# A minibinder along the edge of MoaE

The starting design is a 65-residue minibinder that lays a strand and a helix against bacterial MoaE, a molybdenum cofactor biosynthesis protein. All structures and binding outcomes here are computed predictions, and none is measured in an assay.

Target sequence: MIIITDQPLEPNILTDAVRDDTDGAVITFEGVTRNHNDGRGVEYLEYEAYRPMADEKLQELIDEIKDRWEIDKVAIAHRIGRVDIGELSLVIAVSAAHRRPAFESTLHFIDRLKQVVPIWKKEYFEGGDVWVGDPDSKRASA

Starting binder: SIKKLAKQVAEKIKKMKKPGFIEIPFDDPKDAEELYSLLQELLGEDVEIKLLKSGNLYVVRVEKQ

Predicted complex (target, then binder):
């Protein structure tokens, strides 16, 4: 399940979507907007997504982890547009019979999402500076 | 389930105080069609519900004006 929205994210929607009586584990990850980056005060973020490629990459990544781990259901929500301090930009939920596949697949999904999914953020700092980060810019700066 | 998802999405849309949207892409057109139909039953005139094809995905877009 994939949700793309400009509205505040609600983790319970994703956790409930993946719950089943046959599953002994549910992992929910919340990507929260922090109030600073590199010692600088952050006022807010703005997320943009290159669609439909972002959607397709998210679905491919869900299929990848379902193929590699013994897991049941995967749900992801990503917020686009403005995200304020302490609000969620990302929620991921993974259910499985057992905890280890749930944890390992969730961590792998987060890492791969940041590498291959074309969703990027703009950080608006105190004083008006803006920084743009995405998976490709991280590779380009290496 | 799609029925449970439809109720949660409908509740979230009804609580929106500003214009906005929720989009849910599916790889299976049957899931998208089911969600689309359920949301039409649950939501009123101030909400626009679209079933769109985007690349290889079937997207249900729910928008409140």
């Amino acid at each position: 399940m994939i949700i793309i929205t400009d509205q505040p994210l609600e983790p319970n929607i994703l956790t409930d979507a993946v719950r089943d009586d046959t599953d002994g584990a549910v992992i929910t990850f919340e990507g929260v907007t922090r109030n600073h980056n590199d010692g600088r005060g952050v006022e807010y973020l703005e997320y943009e997504a290159y669609r439909p490629m972002a959607d397709e990459k998210l679905q491919e990544l869900i299929d990848e982890i379902k193929d590699r781990w013994e897991i049941d259901k995967v749900a992801i929500a990503h917020r686009i547009g403005r995200v304020d301090i302490g609000e969620l930009s990302l929620v991921i939920a993974v259910s499985a019979a057992h905890r280890r596949p749930a944890f390992e697949s969730t961590l792998h999904f987060i890492d791969r999402l940041k590498q291959v999914v074309p969703i990027w953020k703009k950080e608006y700092f105190e004083g008006g500076d803006v920084w743009v980060g995405d998976p490709d810019s991280k590779r380009a700066s290496a | 389930s799609i029925k449970k998802l439809a109720k949660q999405v409908a509740e979230k849309i009804k609580k929106m105080k500003k214009p906005g949207f929720i989009e849910i892409p599916f790889d299976d057109p049957k899931d998208a069609e089911e969600l689309y139909s359920l949301l039409q039953e649950l939501l009123g005139e101030d909400v626009e519900i679209k079933l769109l094809k985007s690349g290889n995905l079937y997207v249900v877009r729910v928008e409140k004006q």

The binder's first strand, carrying F21, E23 and P25, runs alongside the target's opening strand, M1 to T5. Its first helix reaches the target's E10, I13 and D16, while binder residues D27, N56 and L57 meet the target helix bearing D55, E56 and Q59. Each step changes the binder, starting from the best design so far.

## The sheet and its loops

Does F21I improve binding over the starting design? No, predicted binding falls sharply. Binder F21 packs against the target's T5, D6 and I80, with backbone hydrogen bonds to T5 and D6. With isoleucine, the model finds no reliable placement for the binder. A side chain that branches so near the backbone may fit badly here.

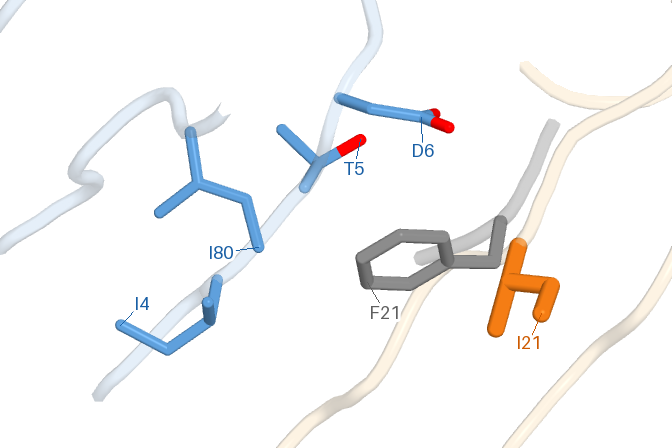
F21I laid onto the earlier pose near target I4, T5, D6 and I80, with the old side chain gray, the new one orange and the target's residues blue. The close-ups each come from a single predicted structure, whose polar contacts are dashed; a bond that most other predictions lack is treated as absent in the text.

Would D46N make the binder hold on any differently? No, the prediction is essentially the same. This loop position makes no lasting contact with the target as either aspartate or asparagine, so its charge probably matters little. D46 stays.

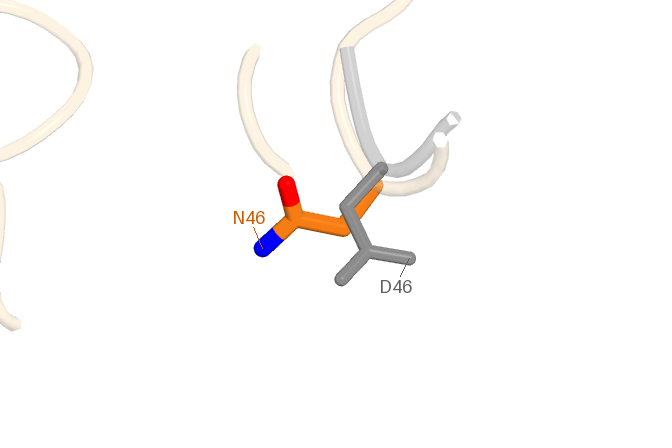
D46N, with no target residue close enough to be drawn.

If E23F and D27E were the only differences, would binding remain the same? No, it is predicted to drop steeply. Binder E23 pairs its backbone with target I4 and forms a salt bridge with R51, while binder D27 rests on target Q59, near D63. The variant has no dependable pose. Phenylalanine cannot make the salt bridge and glutamate keeps a negative charge near D63, but neither change can be blamed alone.

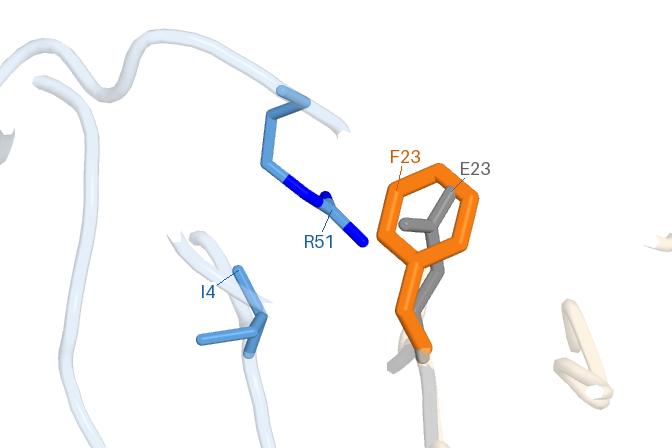
E23F laid onto the earlier pose, with target I4 and R51.

Does I22T tighten or loosen the modelled complex? Neither. Binder I22 only grazes target I3, I4 and T5. Threonine packs against T5 and hydrogen-bonds to it, and binder F21 gains a backbone pairing with target D6. A new hydrogen bond may simply replace one made with water, which could explain the lack of gain. I22 stays.

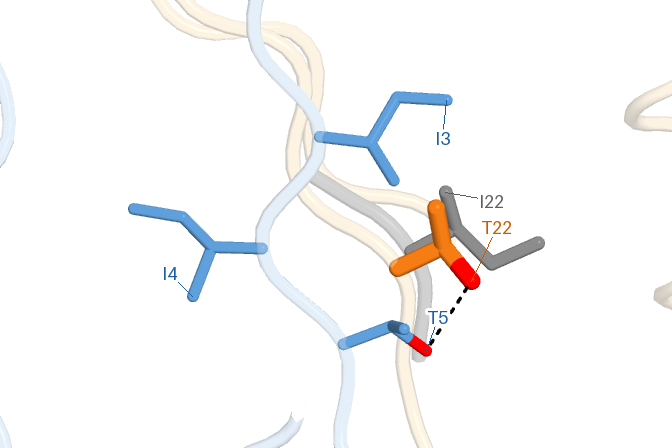
I22T beside target I3, I4 and T5.

Should V59F be avoided? Yes, predicted binding drops. Binder V59, in the third strand, has no persistent contact with the target, yet phenylalanine leaves the model unsure where the binder sits. The ring may be too bulky for this spot.

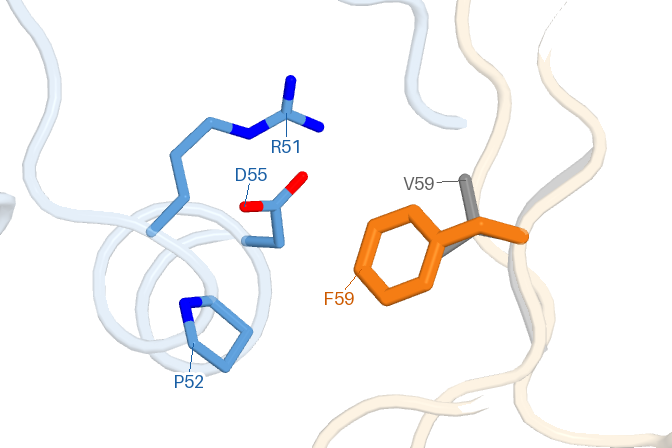
V59F with target R51, P52 and D55.

Does V59L improve on the best design so far? No, predicted binding declines. Leucine brushes target R51 and D55, which valine does not steadily reach, and those faint contacts do not explain the loss. Both replacements are larger than valine, so crowding is plausible, as is valine's greater preference for strands.

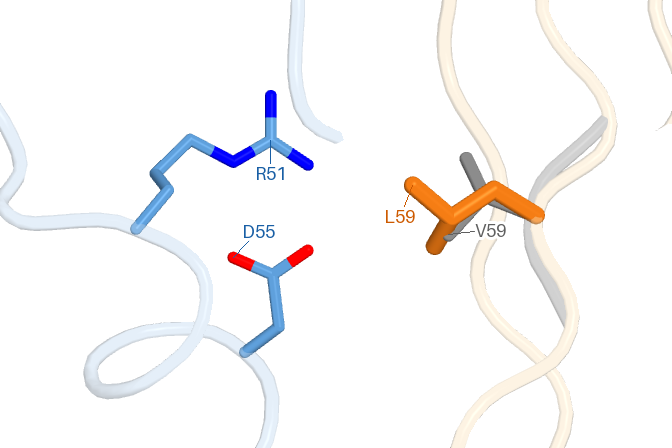
V59L with target R51 and D55.

Would D27N alter binding? Yes, the binder is predicted to bind more strongly. Asparagine rests on target Q59 just as aspartate does, but no longer puts a negative charge near target D63. The shapes are so similar that relief of repulsion is the likely reason. D27N carries forward.

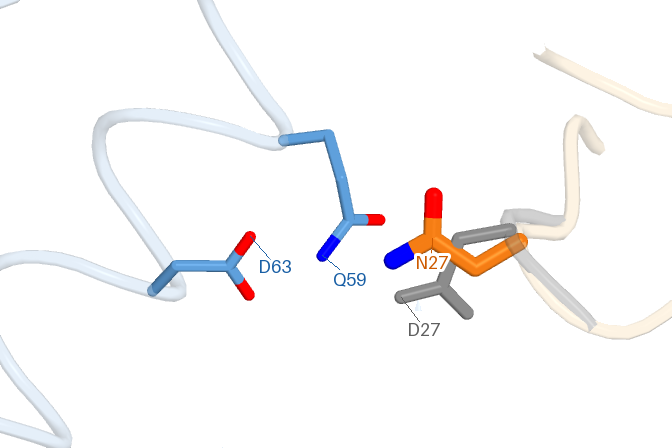
D27N next to target Q59 and D63.

With F21Y as the only difference, would binding hold steady? No, the model predicts a large loss and cannot settle on a pose. Tyrosine adds just a hydroxyl to the ring that lies against target T5, D6 and I80. Perhaps the rigid ring leaves that hydroxyl nowhere suitable to go. F21 stays.

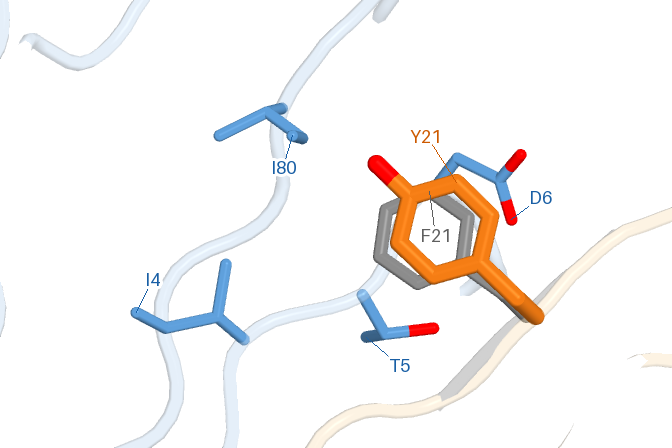
F21Y laid onto the earlier pose, with target I4, T5, D6 and I80.

## The helix and its neighbouring loop

Do K12W and K18E together tighten or loosen the modelled complex? They tighten it. Binder K12 makes a salt bridge with target E10 and a hydrogen bond to the backbone of P8. Tryptophan instead spreads over target I3, T5, L9 and I13, while binder position 18 goes from no regular contact to skimming target Q7. Binder K4 gains a hydrogen bond to the backbone of target D16, and binder I24 leaves target I3. Covering that largely hydrophobic patch is the likelier source of the gain, though the changes are not tested apart. Both carry forward.

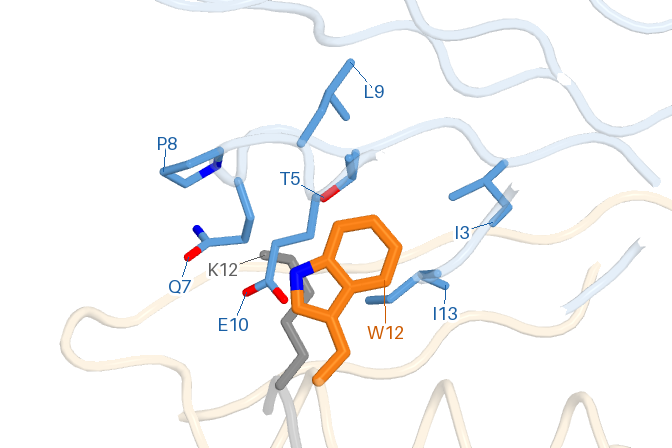
K12W among target I3, T5, Q7, P8, L9, E10 and I13.

Is K4Y a change to avoid? Not necessarily, as it is neutral in the model. Binder K4 leans on target D16 and hydrogen-bonds to the backbone of D16 and R19. Tyrosine gives up those bonds and packs against D16 and A17, apparently an even trade. K4 stays.

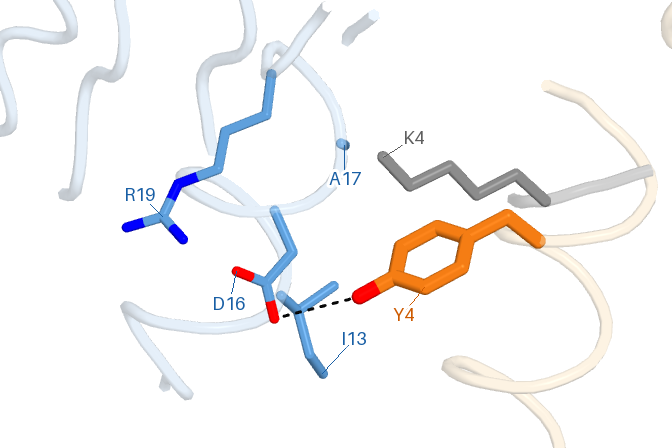
K4Y with target I13, D16, A17 and R19.

## Along the paired strands

Does P25I improve on the best design so far? Yes, predicted binding improves greatly. Binder P25 packs against target I2 and D55, but proline has no backbone NH to donate a hydrogen bond. Isoleucine keeps that packing and pairs its backbone with I2, and this extended strand pairing probably drives the gain.

Other contacts shift too. Binder K4 swaps its bond to the backbone of target D16 for a salt bridge, binder W12 moves from target L9 to E10, binder I22 settles on target T5, and binder N56 loses its bond to target E56. P25I carries forward.

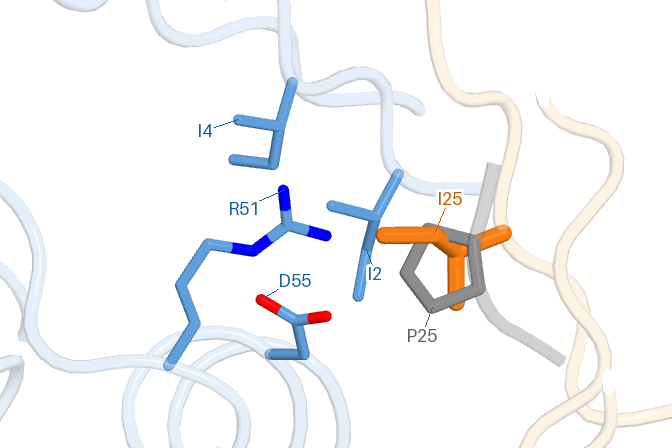
P25I with target I2, I4, R51 and D55.

Would E18D with F26I change how well the binder holds? No, the prediction barely differs. Either acid at binder position 18 only skims target Q7, and I26 loses the contact F26 has with target M1. Binder I25 shifts from target D55 to I4, binder I24 comes off target I3, and binder K15 loses a salt bridge with target E10. These contacts seem dispensable or compensated. Neither change is kept.

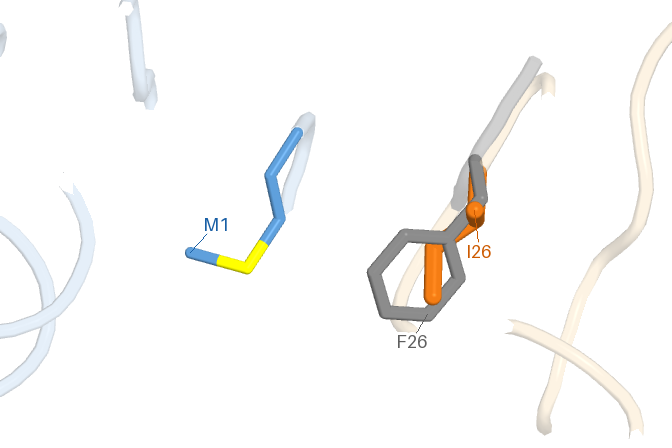
F26I near target M1.

If F21R were the only difference, would binding remain the same? Yes, the model puts it about level. Arginine loses the packing on target T5, D6 and I80 but keeps the backbone hydrogen bonds to T5 and D6, and pairs backbone to backbone with D6. Binder I25 also loses touch with target D55. A ring is therefore not essential here. Flexible arginine may escape clashes that isoleucine and tyrosine cannot, although those were tried in earlier designs. F21 stays.

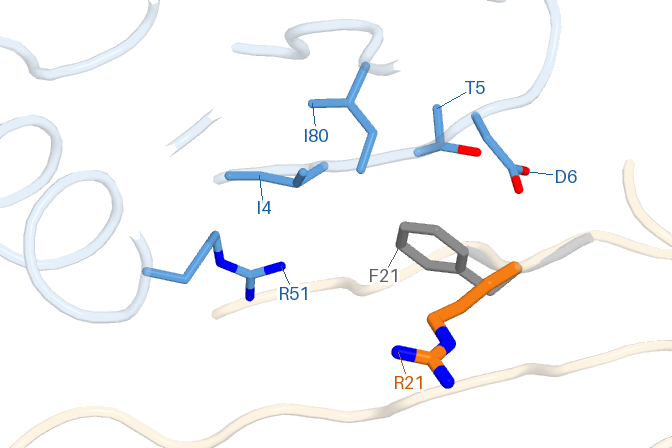
F21R with target I4, T5, D6, R51 and I80.

Does I22L tighten or loosen the modelled complex? It does neither. The binder's side chain moves its packing from target T5 to Q7, and binder W12 regains target L9. As with threonine, the position seems to accept a modest change of side chain. I22 stays.

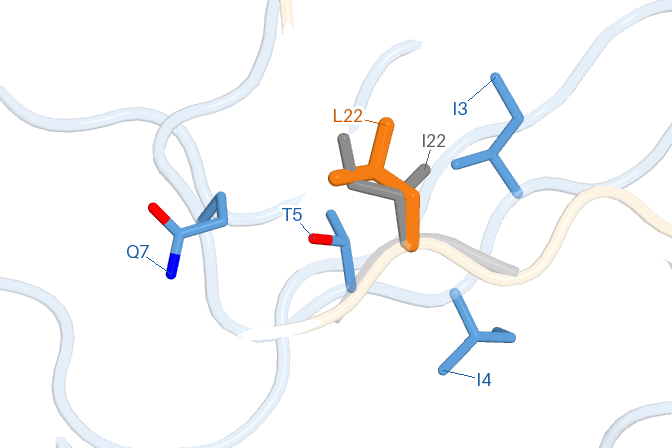
I22L with target I3, I4, T5 and Q7.

## Polar contacts around the interface

Should Q8K with M16L be avoided? Not necessarily, since predicted binding is about the same. Binder Q8 packs on target I13 and hydrogen-bonds to D16. Lysine instead lies against D16 in a salt bridge, but binder K4 loses its own bridge there, so one may merely replace the other. Binder L16 touches target Q7 as methionine does, and binder P19 gains a backbone hydrogen bond to Q7. Neither change is kept.

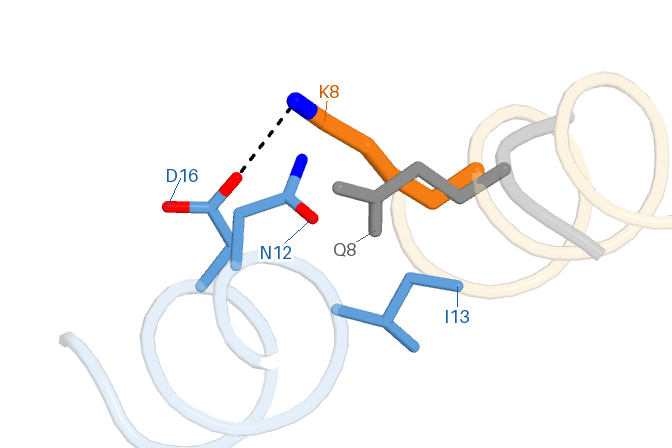
Q8K with target N12, I13 and D16.

Do M16R and E23D improve on the best design so far? No, predicted binding is on a par. Binder position 16 moves from target Q7 to P8. Binder D23 keeps the backbone pairing with target I4 and the salt bridge with R51, against which it also packs, so the shorter acid seems adequate. Binder W12 adds packing on target P8 and L9, binder F21 pairs with target D6, and binder L57 leaves target E56. The pair is not kept.

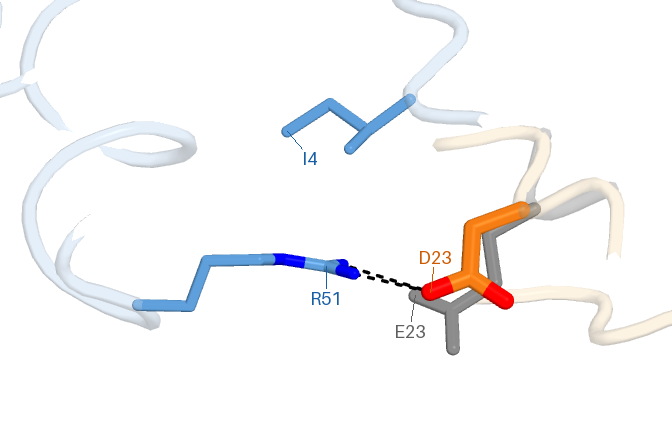
E23D with target I4 and R51.

Would E18R make any difference to binding? No, essentially none is predicted. Arginine, like glutamate, only grazes target Q7, though binder L57 loses contact with target E56. Charge seems unimportant at this loop position, which supports the idea that W12 accounts for the earlier joint gain. E18 stays.

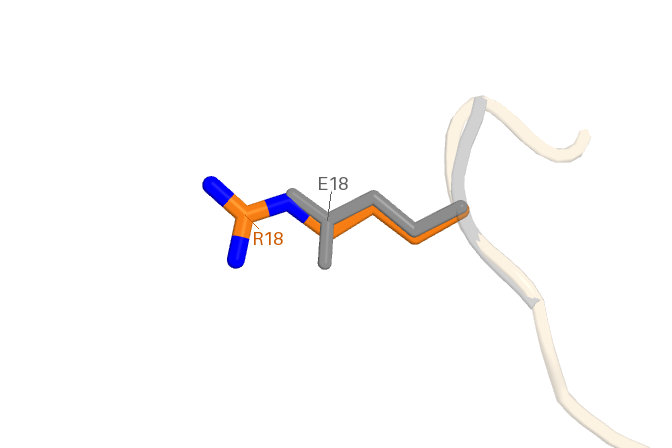
E18R, with no target residue near enough to be shown.

If Q8H and E23Q were the only differences, would binding remain the same? No, it is predicted to decrease. Binder H8 preserves glutamine's contacts with target I13 and D16. Binder Q23 still pairs with target I4, but the salt bridge to R51 becomes an ordinary hydrogen bond. Losing that charge is a plausible cause, though it is not isolated, and binder K4 also loses its bridge to target D16 while binder I24 comes off target I3. Neither change is kept.

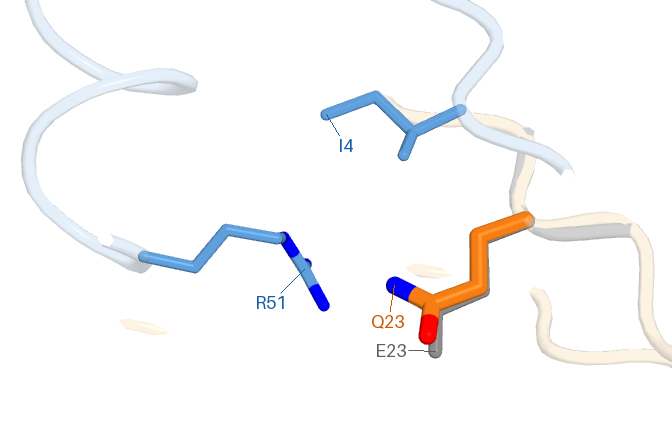
E23Q with target I4 and R51.

## What MoaE wants from a binder

The best design overall carries K12W, K18E, P25I and D27N. It has a confidently modelled interface and is predicted to bind far better than the start.

Final binder: SIKKLAKQVAEWIKKMKEPGFIEIIFNDPKDAEELYSLLQELLGEDVEIKLLKSGNLYVVRVEKQ

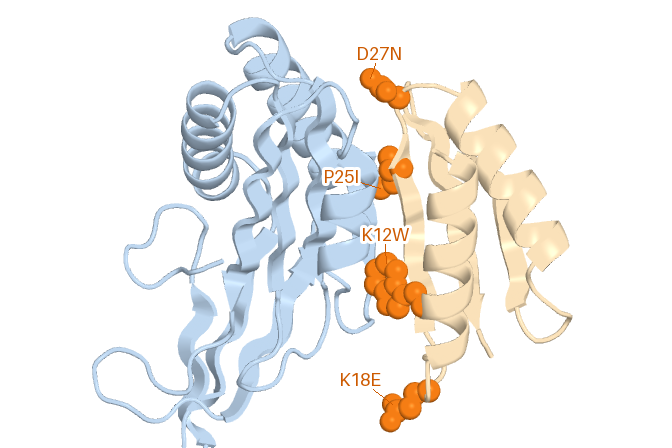
The final complex, with the target pale blue, the binder pale orange and side chains that differ from the start as orange spheres.

The predictions favor a binder strand that bonds along the target's edge through the backbones of positions 21, 23 and 25. Position 25 does much better with isoleucine than proline, probably because it can donate a hydrogen bond to target I2. Position 23 appears to want an acid facing target R51, though it is only ever changed alongside another residue. Position 21 accepts phenylalanine or arginine.

Beside the strand, the predictions favor neutral asparagine at binder position 27, near target D63, and probably a large aromatic at 12, over target I3, T5 and I13. Binder positions 4, 18, 22 and 46 tolerate the changes tried. The choices to avoid, according to the model, are isoleucine or tyrosine at 21, proline at 25, an acid at 27, larger replacements for V59 and, more tentatively, an uncharged residue at 23.